# Fitting a helical minibinder to FliJ

A phenylalanine sits on one helix of the target, the flagellar protein FliJ from Bacillota, with leucines near its ring and charged side chains around them. A 63-residue minibinder lays two helices across this surface.

The target sequence is: MSAGQLAEGVETMARFRFRLEASLQIAEQALEMTQREYAQAVQRLELCVQACVIQQTRFSEAEEGQRDAGRHRPEDLGMWQIFVLEQKRRLGQCESDRIEQERVVENVRRLLLEAHREVEKFRRLKEKQAKAFLVAELQKEQKLLDESGQVLHWRQQNKSV

The starting binder is: SDEDDARQTAEQIRLVTAVIREVEEDKAEVGGDDRDMLADYTEILSGLRALLKALKKSLASKL

The two are predicted to dock like this:
Amino acid sequence: MSAGQLAEGVETMARFRFRLEASLQIAEQALEMTQREYAQAVQRLELCVQACVIQQTRFSEAEEGQRDAGRHRPEDLGMWQIFVLEQKRRLGQCESDRIEQERVVENVRRLLLEAHREVEKFRRLKEKQAKAFLVAELQKEQKLLDESGQVLHWRQQNKSV
Amino acid sequence: SDEDDARQTAEQIRLVTAVIREVEEDKAEVGGDDRDMLADYTEILSGLRALLKALKKSLASKL
């Protein structure tokens, strides 16, 4: 492979400048910030889910304790009844917290989708402009080659006489 | 923190606003005959304005 072929390829790409490159970089920064926000929101949701699993287990165990007390220790039933109601309240709170965090995650997910779509539009526009630049440079090179041939032909005519 | 989250969202709003202005200026210099390029710029601006609106709503929820 000749150095001229490599230099021509590098020269074509090195001369292209995307007018909105700074804008694309800023859009990519906004996307990255939203990606981090989404990861944090998902992590918070995972904690809410874990809390719900733990509290569901506590509520189920309290219910079994109440049933056991009813069969074997009726003097303890009032205490177990209060305990079961408190575990049910805590489970309701955990479920409410999880549902709210799910809404937060969905809202950030929509922002992420929108930011990603905008970055992709910029990248497609950059590709379109790079292609148009390459076509224009190839047309200029062809025109210069045609003009050089016309000058050389004229010189050969005058020289031969 | 909520304050740090709000500051980050406000910075995103500032950046997206600057991007919109830059794209509008570049679009004004596109030749009227290049309808495909003008449609690309219009699509980008529409999405950026929707994103800006969503970011402003998000900021309001953090204050």
């Amino acid at each position: 492979m000749s150095a001229g072929q490599l230099a021509e390829g590098v020269e074509t790409m090195a001369r292209f400048r995307f007018r909105l490159e700074a804008s694309l970089q800023i859009a990519e920064q906004a996307l990255e910030m939203t990606q981090r926000e989404y990861a944090q929101a998902v992590q918070r949701l995972e904690l809410c889910v874990q809390a719900c699993v733990i509290q569901q287990t506590r509520f189920s165990e309290a219910e079994e304790g109440q049933r056991d007390a009813g069969r074997h220790r009726p003097e303890d039933l009032g205490m177990w009844q209060i305990f079961v109601l408190e575990q049910k309240r805590r489970l309701g709170q955990c479920e409410s917290d999880r549902i709210e965090q799910e809404r937060v995650v969905e809202n950030v997910r929509r922002l992420l989708l929108e930011a990603h779509r905008e970055v992709e539009k910029f990248r497609r526009l950059k590709e379109k402009q790079a292609k148009a630049f390459l076509v224009a440079e190839l047309q200029k090179e062809q025109k210069l080659l045609d003009e050089s041939g016309q000058v050389l032909h004229w010189r050969q005519q005058n020289k031969s006489v | 923190s909520d304050e740090d989250d709000a500051r980050q969202t406000a910075e995103q709003i500032r950046l997206v606003t600057a991007v919109i202005r830059e794209v509008e200026e570049d679009k004004a210099e596109v030749g009227g005959d290049d309808r495909d390029m003008l449609a690309d710029y219009t699509e980008i601006l529409s999405g950026l304005r929707a994103l800006l609106k969503a970011l402003k709503k998000s900021l309001a929820s953090k204050l």

Every structure and outcome here is computed, with no measured affinity behind it. Each mutant is compared with its parent, the best design up to that point.

## Around the target's Phe122

Val23, on the binder's first helix, rests against target Leu20 and Phe122. How would you characterise the binding outcome of Val23Trp?

Prediction: Greatly impaired binding. The mutant has no reliable placement on FliJ, probably because the indole ring is too large for the space valine fills. Val23 stays.

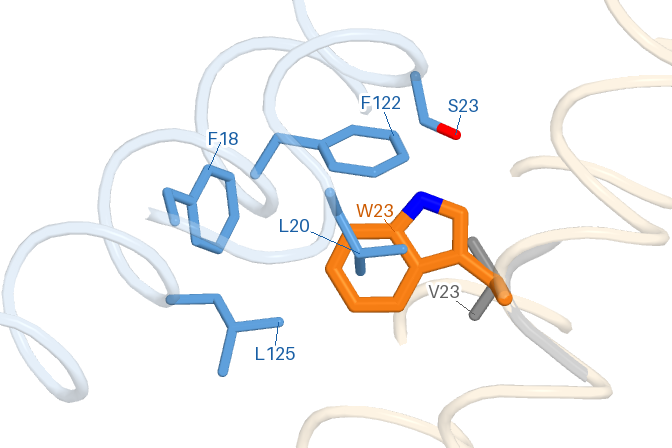
Val23Trp is overlaid on the parent's pose near target Leu20 and Phe122, with the old side chain gray, the new one orange and target residues blue. Throughout, dashed lines are the polar contacts of just the one model drawn; the text follows the consensus of the predictions, so the two can differ.

On the second helix, binder Glu43 touches target Lys121 and makes a backbone hydrogen bond with it, while binder Ile44 meets target Lys121, Phe122 and Leu125. Would Glu43Arg with Ile44Val make a stronger or a weaker candidate?

Prediction: Much weaker, it seems, so the parent stands. Arg43 sits near the target's positive Lys128, and Val44 does not reach Leu125. Charge repulsion is a plausible cause, though neither mutation is tested alone.

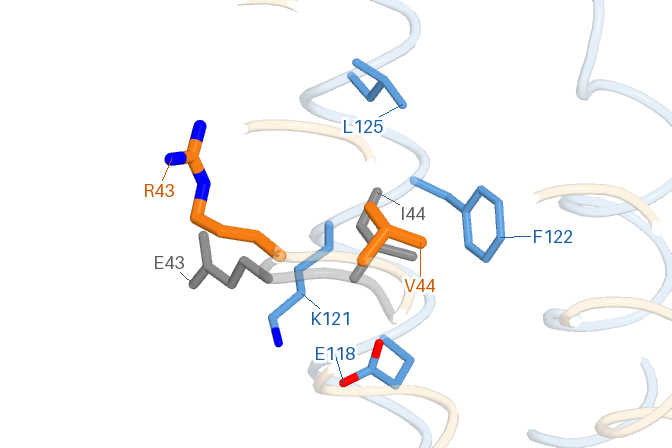
Glu43Arg and Ile44Val appear with target Glu118, Lys121, Phe122 and Leu125.

Binder Asp26 forms a salt bridge with target Arg19 and touches Leu20, while binder Leu48 lies against target Glu118 and Phe122. Does Asp26Gly with Leu48His strengthen predicted binding?

Prediction: No, binding gets much weaker, and both are dropped. No dependable pose emerges. Glycine removes a charge and may loosen the helix, while histidine brings a polar ring to a greasy contact; either could be responsible.

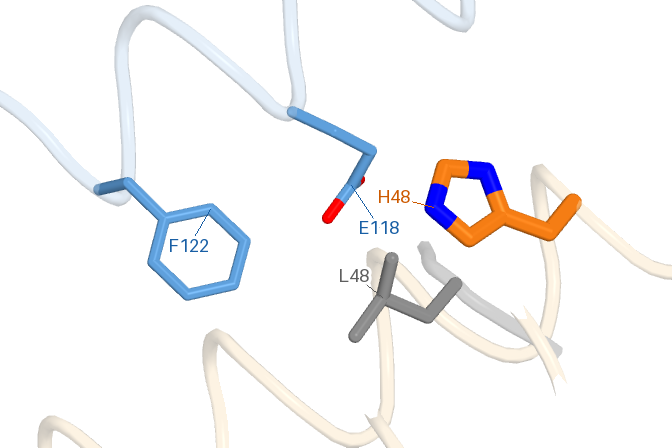
Leu48His is overlaid on the parent's pose beside target Glu118 and Phe122.

Binder Tyr41 contacts target Leu20, and binder Lys62 pairs with target Glu37. Does Tyr41Phe with Lys62Arg leave predicted binding unchanged?

Prediction: No, binding goes down sharply, and the parent is kept. Phe41 still meets Leu20 and Arg62 keeps the salt bridge, so the contacts do not explain the loss.

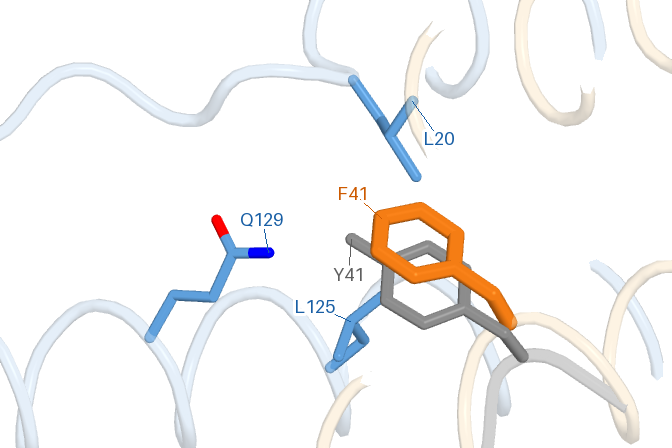
Tyr41Phe is shown with target Leu20, Leu125 and Gln129.

## Along the second helix

Binder Glu43 lies against target Lys121, while binder Ala50 only grazes target Glu114. What is the binding outcome of Glu43Leu with Ala50Val?

Prediction: Essentially unchanged binding, so neither is adopted. Leu43 keeps both the packing and the backbone hydrogen bond with Lys121, and Val50 makes no lasting contact. The negative charge at 43 appears dispensable.

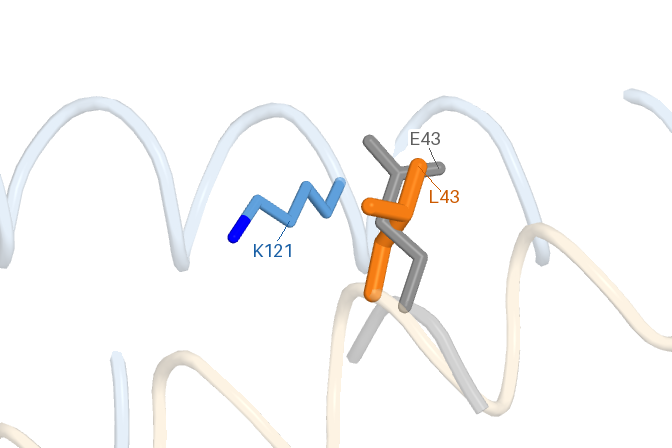
Glu43Leu is shown beside target Lys121.

Binder Asp40 touches target Leu125 and pairs with Lys128; binder Leu48 meets target Glu118 and Phe122. Would Asp40Glu with Leu48Val be a stronger or a weaker candidate?

Prediction: Stronger, it seems, and this mutant becomes the parent. Glu40 forms salt bridges with target Arg124 and Lys128, while Val48 retains the Glu118 contact. Elsewhere, binder Asp26 gains a hydrogen bond to target Gln129, and binder Glu29 loses its bridge to target Arg19. Glutamate's longer reach may suit this basic patch, although the smaller side chain at 48 could also contribute.

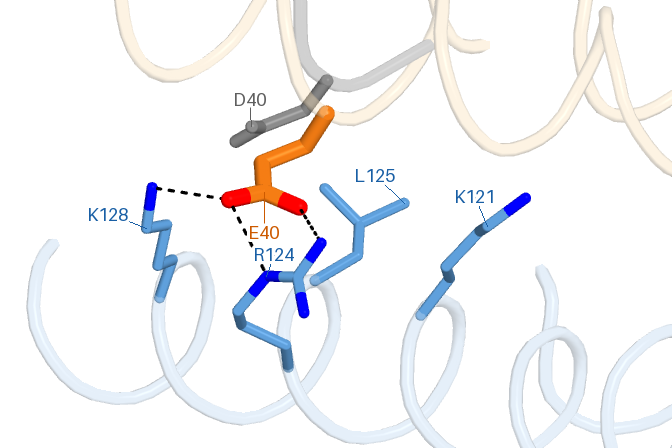
Asp40Glu appears among target Lys121, Arg124, Leu125 and Lys128.

Binder Tyr41 now touches target Leu125 and hydrogen-bonds to Gln129, while binder Ser58 has no regular partner. Does Tyr41Glu with Ser58Tyr strengthen predicted binding?

Prediction: Yes, it strengthens binding, and both are carried forward. The binder shifts, with Tyr58 lying against target Asn107, Val108 and Leu111, and Glu41 just brushing target Leu20. Binder Asp5 also gains a salt bridge to target Arg44. The new ring plausibly covers a nonpolar patch that serine leaves open, but the credit cannot be divided.

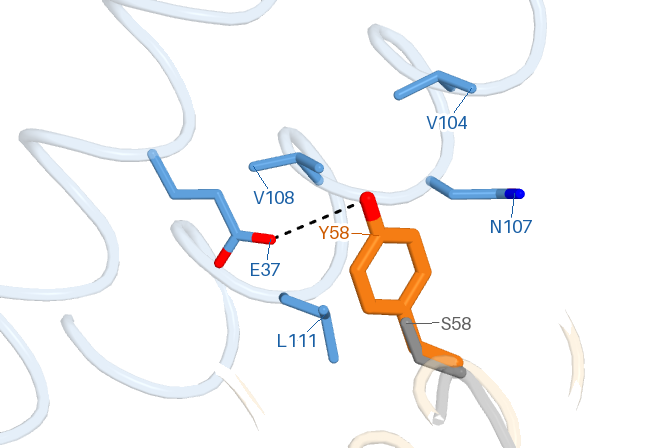
Ser58Tyr is shown near target Asn107, Val108 and Leu111, with the old binder overlaid on the new pose.

## Facing the target's Ile26 and Met33

Binder Gln12 touches target Met33 and hydrogen-bonds to Thr34 and Glu37; binder Ile44 rests on target Phe122. Does Gln12Lys with Ile44Glu leave predicted binding unchanged?

Prediction: No, binding falls steeply, so the parent remains. The mutant cannot be placed with confidence. Burying a carboxylate against the phenylalanine is a likely cost, and the lysine may add to it.

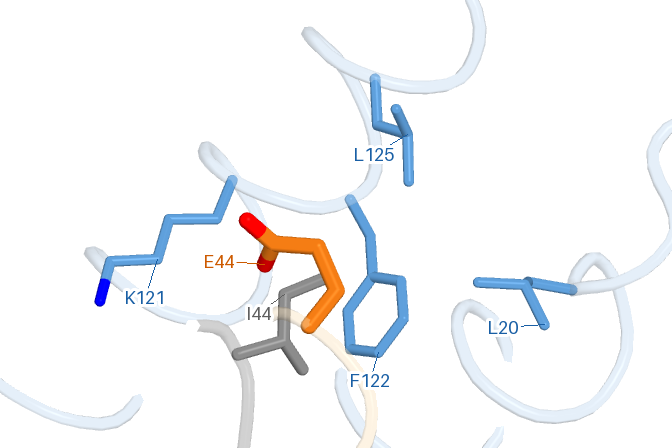
Ile44Glu is shown with target Leu20, Lys121, Phe122 and Leu125.

The same binder Gln12, beside target Met33, Thr34 and Glu37, now changes alone. How would you characterise the outcome of Gln12Trp?

Prediction: Severely impaired binding, and the mutation is discarded. Trp12 touches target Ala30, Met33, Thr34 and Leu111 but makes none of glutamine's hydrogen bonds. Its bulk may disturb the seating of the helices despite the added packing.

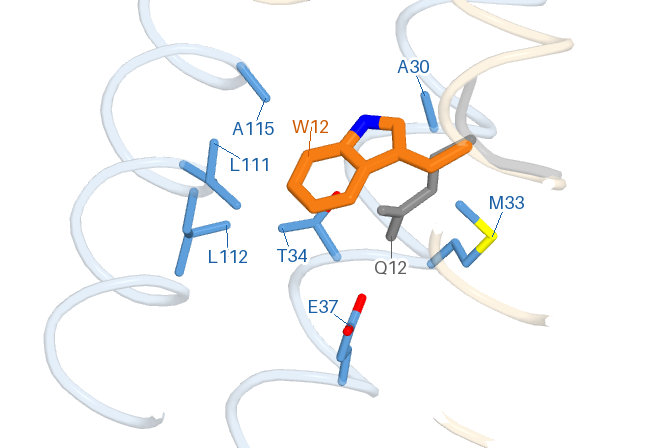
Gln12Trp appears with target Ala30, Met33, Thr34, Glu37 and Leu111.

Binder Leu15 meets target Ile26, Gln29 and Ala30, and binder Val19 meets target Ile26, Ala27 and Phe122. Would Leu15Phe with Val19Ile be a stronger or a weaker candidate?

Prediction: Weaker, it seems, and neither is kept. Both positions retain their partners and Phe15 adds target Met33, but binder Gln12 loses its hydrogen bond to target Glu37. The larger side chains may crowd an already filled face.

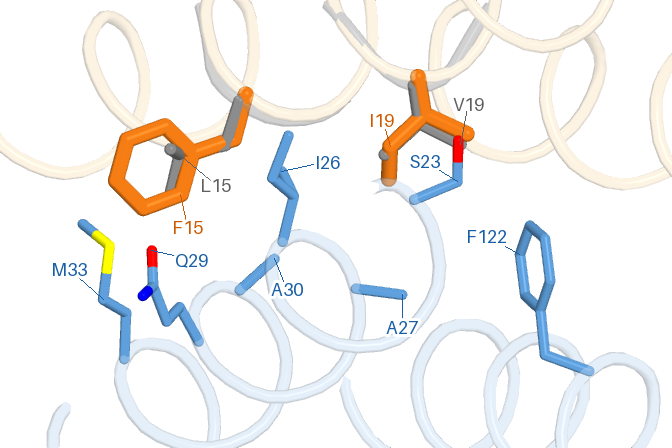
Leu15Phe and Val19Ile are shown with target Ile26, Ala27, Gln29, Ala30, Met33 and Phe122.

In the parent, binder Gln12 still touches target Met33 and bonds to Thr34 and Glu37. Does Gln12Gly strengthen predicted binding?

Prediction: No, binding stays about the same, and Gln12 is retained. Gly12 makes no consistent contact, but binder Gln8 now meets target Met33 and Glu37, and binder Thr9 gains a backbone hydrogen bond with that glutamate. Neighbours seem to compensate, which suggests that tryptophan's problem here is size more than lost hydrogen bonds.

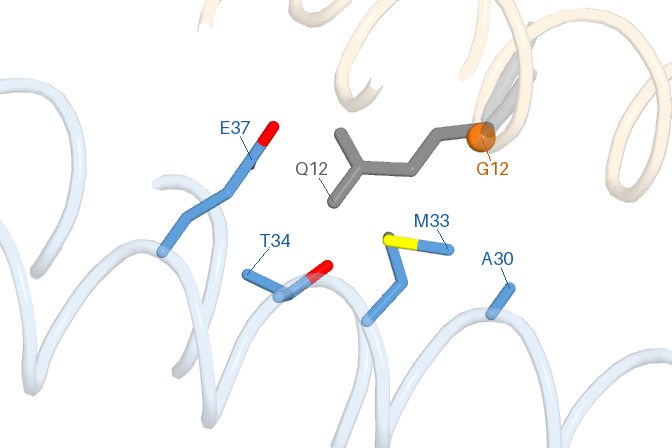
Gln12Gly is shown with target Ala30, Met33, Thr34 and Glu37.

## Facing the target's Val104 to Gln129

Binder Ala54 lightly contacts target Leu111 and Glu114, and binder Lys62 now skims target Val104. Does Ala54Leu with Lys62Ile leave predicted binding unchanged?

Prediction: No, binding goes down, so the parent stands. The binder takes a different pose, with Leu54 against target Glu114, Ala115 and Glu118, and Ile62 just reaching target Glu37. Both greasy side chains end up near acids, perhaps a poor match, though their effects cannot be separated.

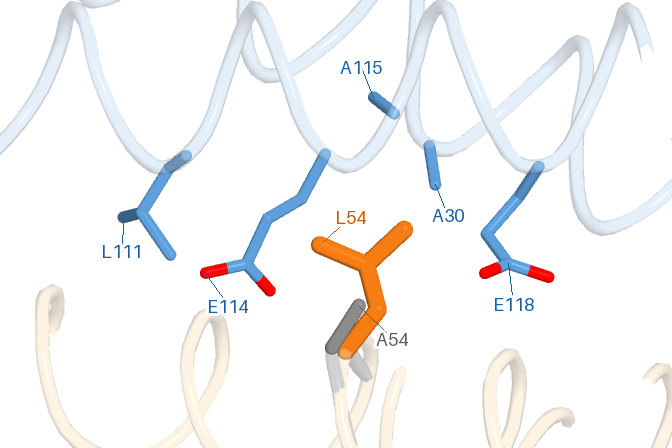
Ala54Leu appears near target Glu114, Ala115 and Glu118, with the old binder overlaid on the new pose.

Binder Ile44 sits against target Phe122. What is the binding outcome of Ile44Thr?

Prediction: Improved binding, making this the new parent. Thr44 touches target Lys121 as well as Phe122. The pose shifts, moving binder Gln12 from target Met33 to Ile26, and binder Asp5 from target Arg44 to Met33. Small, polar and uncharged, threonine may suit the boundary between a ring and a lysine. Valine is similar in size, so its earlier result may reflect its lack of a hydroxyl or the accompanying Arg43.

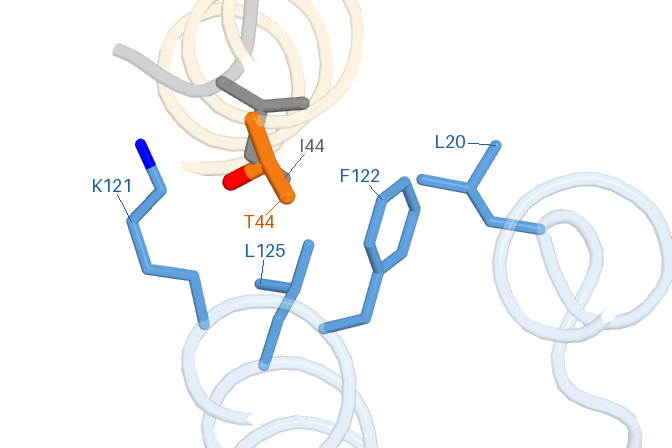
Ile44Thr is shown with target Leu20, Lys121, Phe122 and Leu125.

Binder Glu40 now lies against target Leu125 and pairs with Lys128. Binder Glu41 bridges to target Arg19, touches Leu20 and hydrogen-bonds to Gln129. Would Glu40Trp with Glu41Lys be a stronger or a weaker candidate?

Prediction: Far weaker, it seems, and both glutamates stay. The binder sits differently, with Trp40 against target Arg89 and Lys41 near that same positive charge. Losing both acids probably releases it from the basic patch.

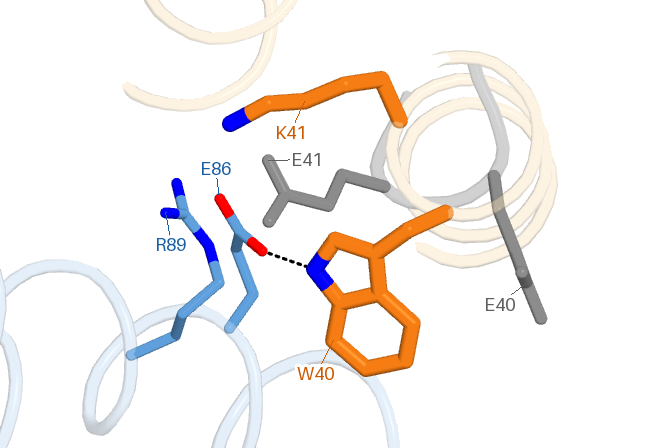
Glu40Trp and Glu41Lys appear near target Glu86 and Arg89, with the old binder overlaid on the new pose.

Binder Glu40, the partner of target Leu125 and Lys128, next changes alone. Does Glu40Ile strengthen predicted binding?

Prediction: No, binding gets much weaker, so Glu40 remains. No trustworthy pose is found. Isoleucine cannot form a salt bridge, which suggests that nonpolar packing is no substitute for an acid here.

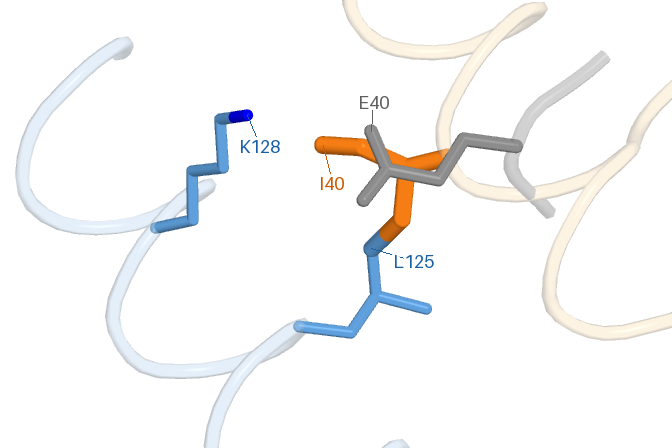
Glu40Ile is shown beside target Leu125 and Lys128.

## The rims near the target's Glu37 and Arg19

Binder Asp2 lies near the similarly charged target Glu37, and binder Leu59 grazes target Met33 and Glu37. Does Asp2Glu with Leu59Glu leave predicted binding unchanged?

Prediction: No, binding drops greatly, and the parent is kept. Neither new glutamate holds a contact. Binder Asp5 loses target Met33, and binder Leu51 loses target Glu114. Extra negative charge near Glu37 may be unwelcome, or Leu59 may help support the binder's fold.

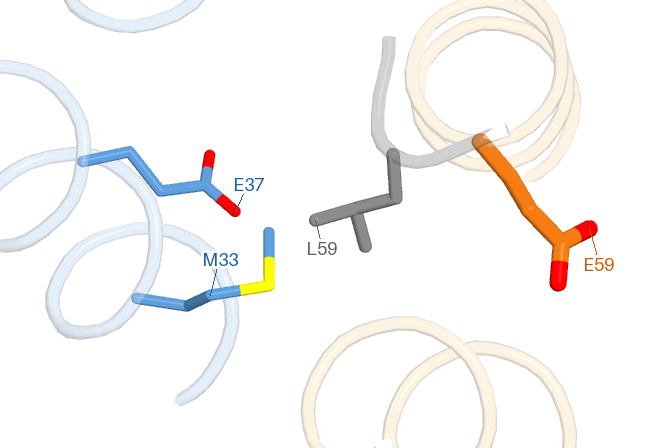
Leu59Glu is shown with target Met33 and Glu37.

Binder Leu38 brushes target Arg19, while binder Tyr58 nestles among target Glu37, Val104, Val108 and Leu111. How would you characterise the outcome of Leu38Lys with Tyr58Glu?

Prediction: Greatly impaired binding, so neither is adopted. In a shifted pose, Lys38 has no stable partner and Glu58 only skims target Val104 and Asn107. Loss of the ring's packing is a likely cause, although the lysine may share the blame.

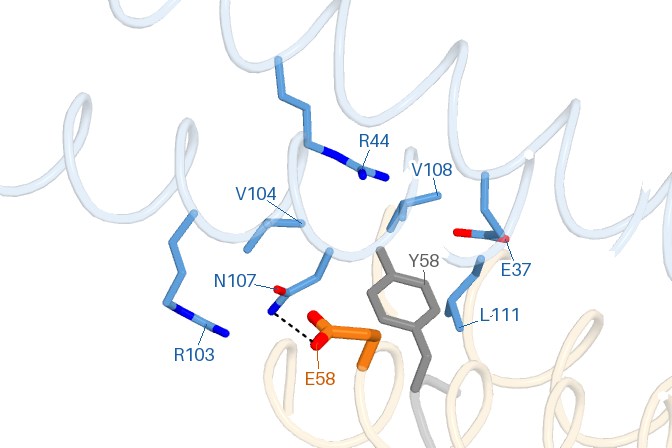
Tyr58Glu appears with target Glu37, Val104, Asn107, Val108 and Leu111.

Binder Asp26 forms a salt bridge with target Arg19, which binder Leu38 just reaches. Would Asp26Phe with Leu38Met be a stronger or a weaker candidate?

Prediction: Weaker, it seems, and the parent stands. Phe26 rests on target Leu20, while Met38 makes only glancing contact with target Arg19 and Gln129. The new packing may not repay the lost salt bridge.

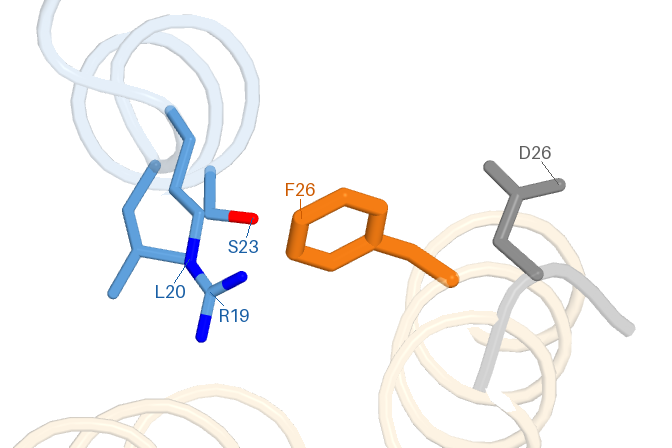
Asp26Phe is shown near target Arg19, Leu20 and Ser23, with the old binder overlaid on the new pose.

## The whole interface

The best design carries Asp40Glu, Tyr41Glu, Ile44Thr, Leu48Val and Ser58Tyr. Its interface is modelled with confidence, and it is predicted to bind far better than the starting binder.

Its sequence is: SDEDDARQTAEQIRLVTAVIREVEEDKAEVGGDDRDMLAEETETLSGVRALLKALKKYLASKL

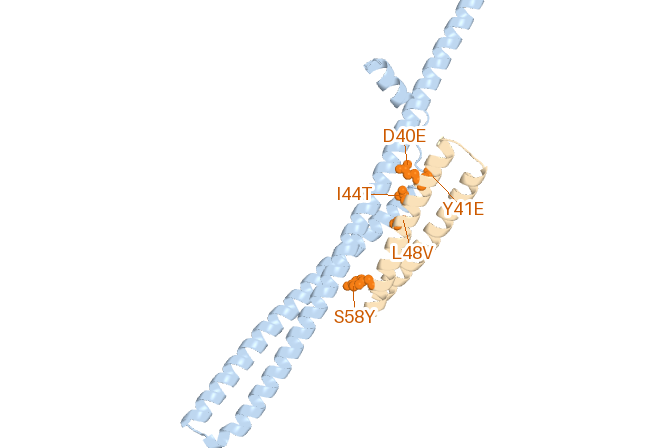
The whole complex shows the target in pale blue and the binder in pale orange, with side chains that differ from the start as orange spheres.

The predictions favor acids facing FliJ's basic residues: binder Glu40 opposite target Lys128, and binder Asp26 and Glu41 opposite target Arg19. The evidence is clearest at position 40, the only one of these mutated alone.

Around target Phe122 they favor compact, uncharged side chains, namely binder Thr44 and Val48, supported by Leu45. Binder Leu15, Val16 and Leu52 cover target Ile26, and binder Leu51 and Leu55 continue the nonpolar face. Farther along, the predictions favor tyrosine at binder position 58, against target Val104, Val108 and Leu111.

They disfavor tryptophan at binder positions 12 and 23, and loss of the acid at 40. Paired mutations also suggest avoiding extra bulk at 15 and 19, positive charge at 41 and 43, and acids at 44, 58 and 59. On this surface, matched charges and side chains that fit the available space appear to matter more than simply touching more of the target.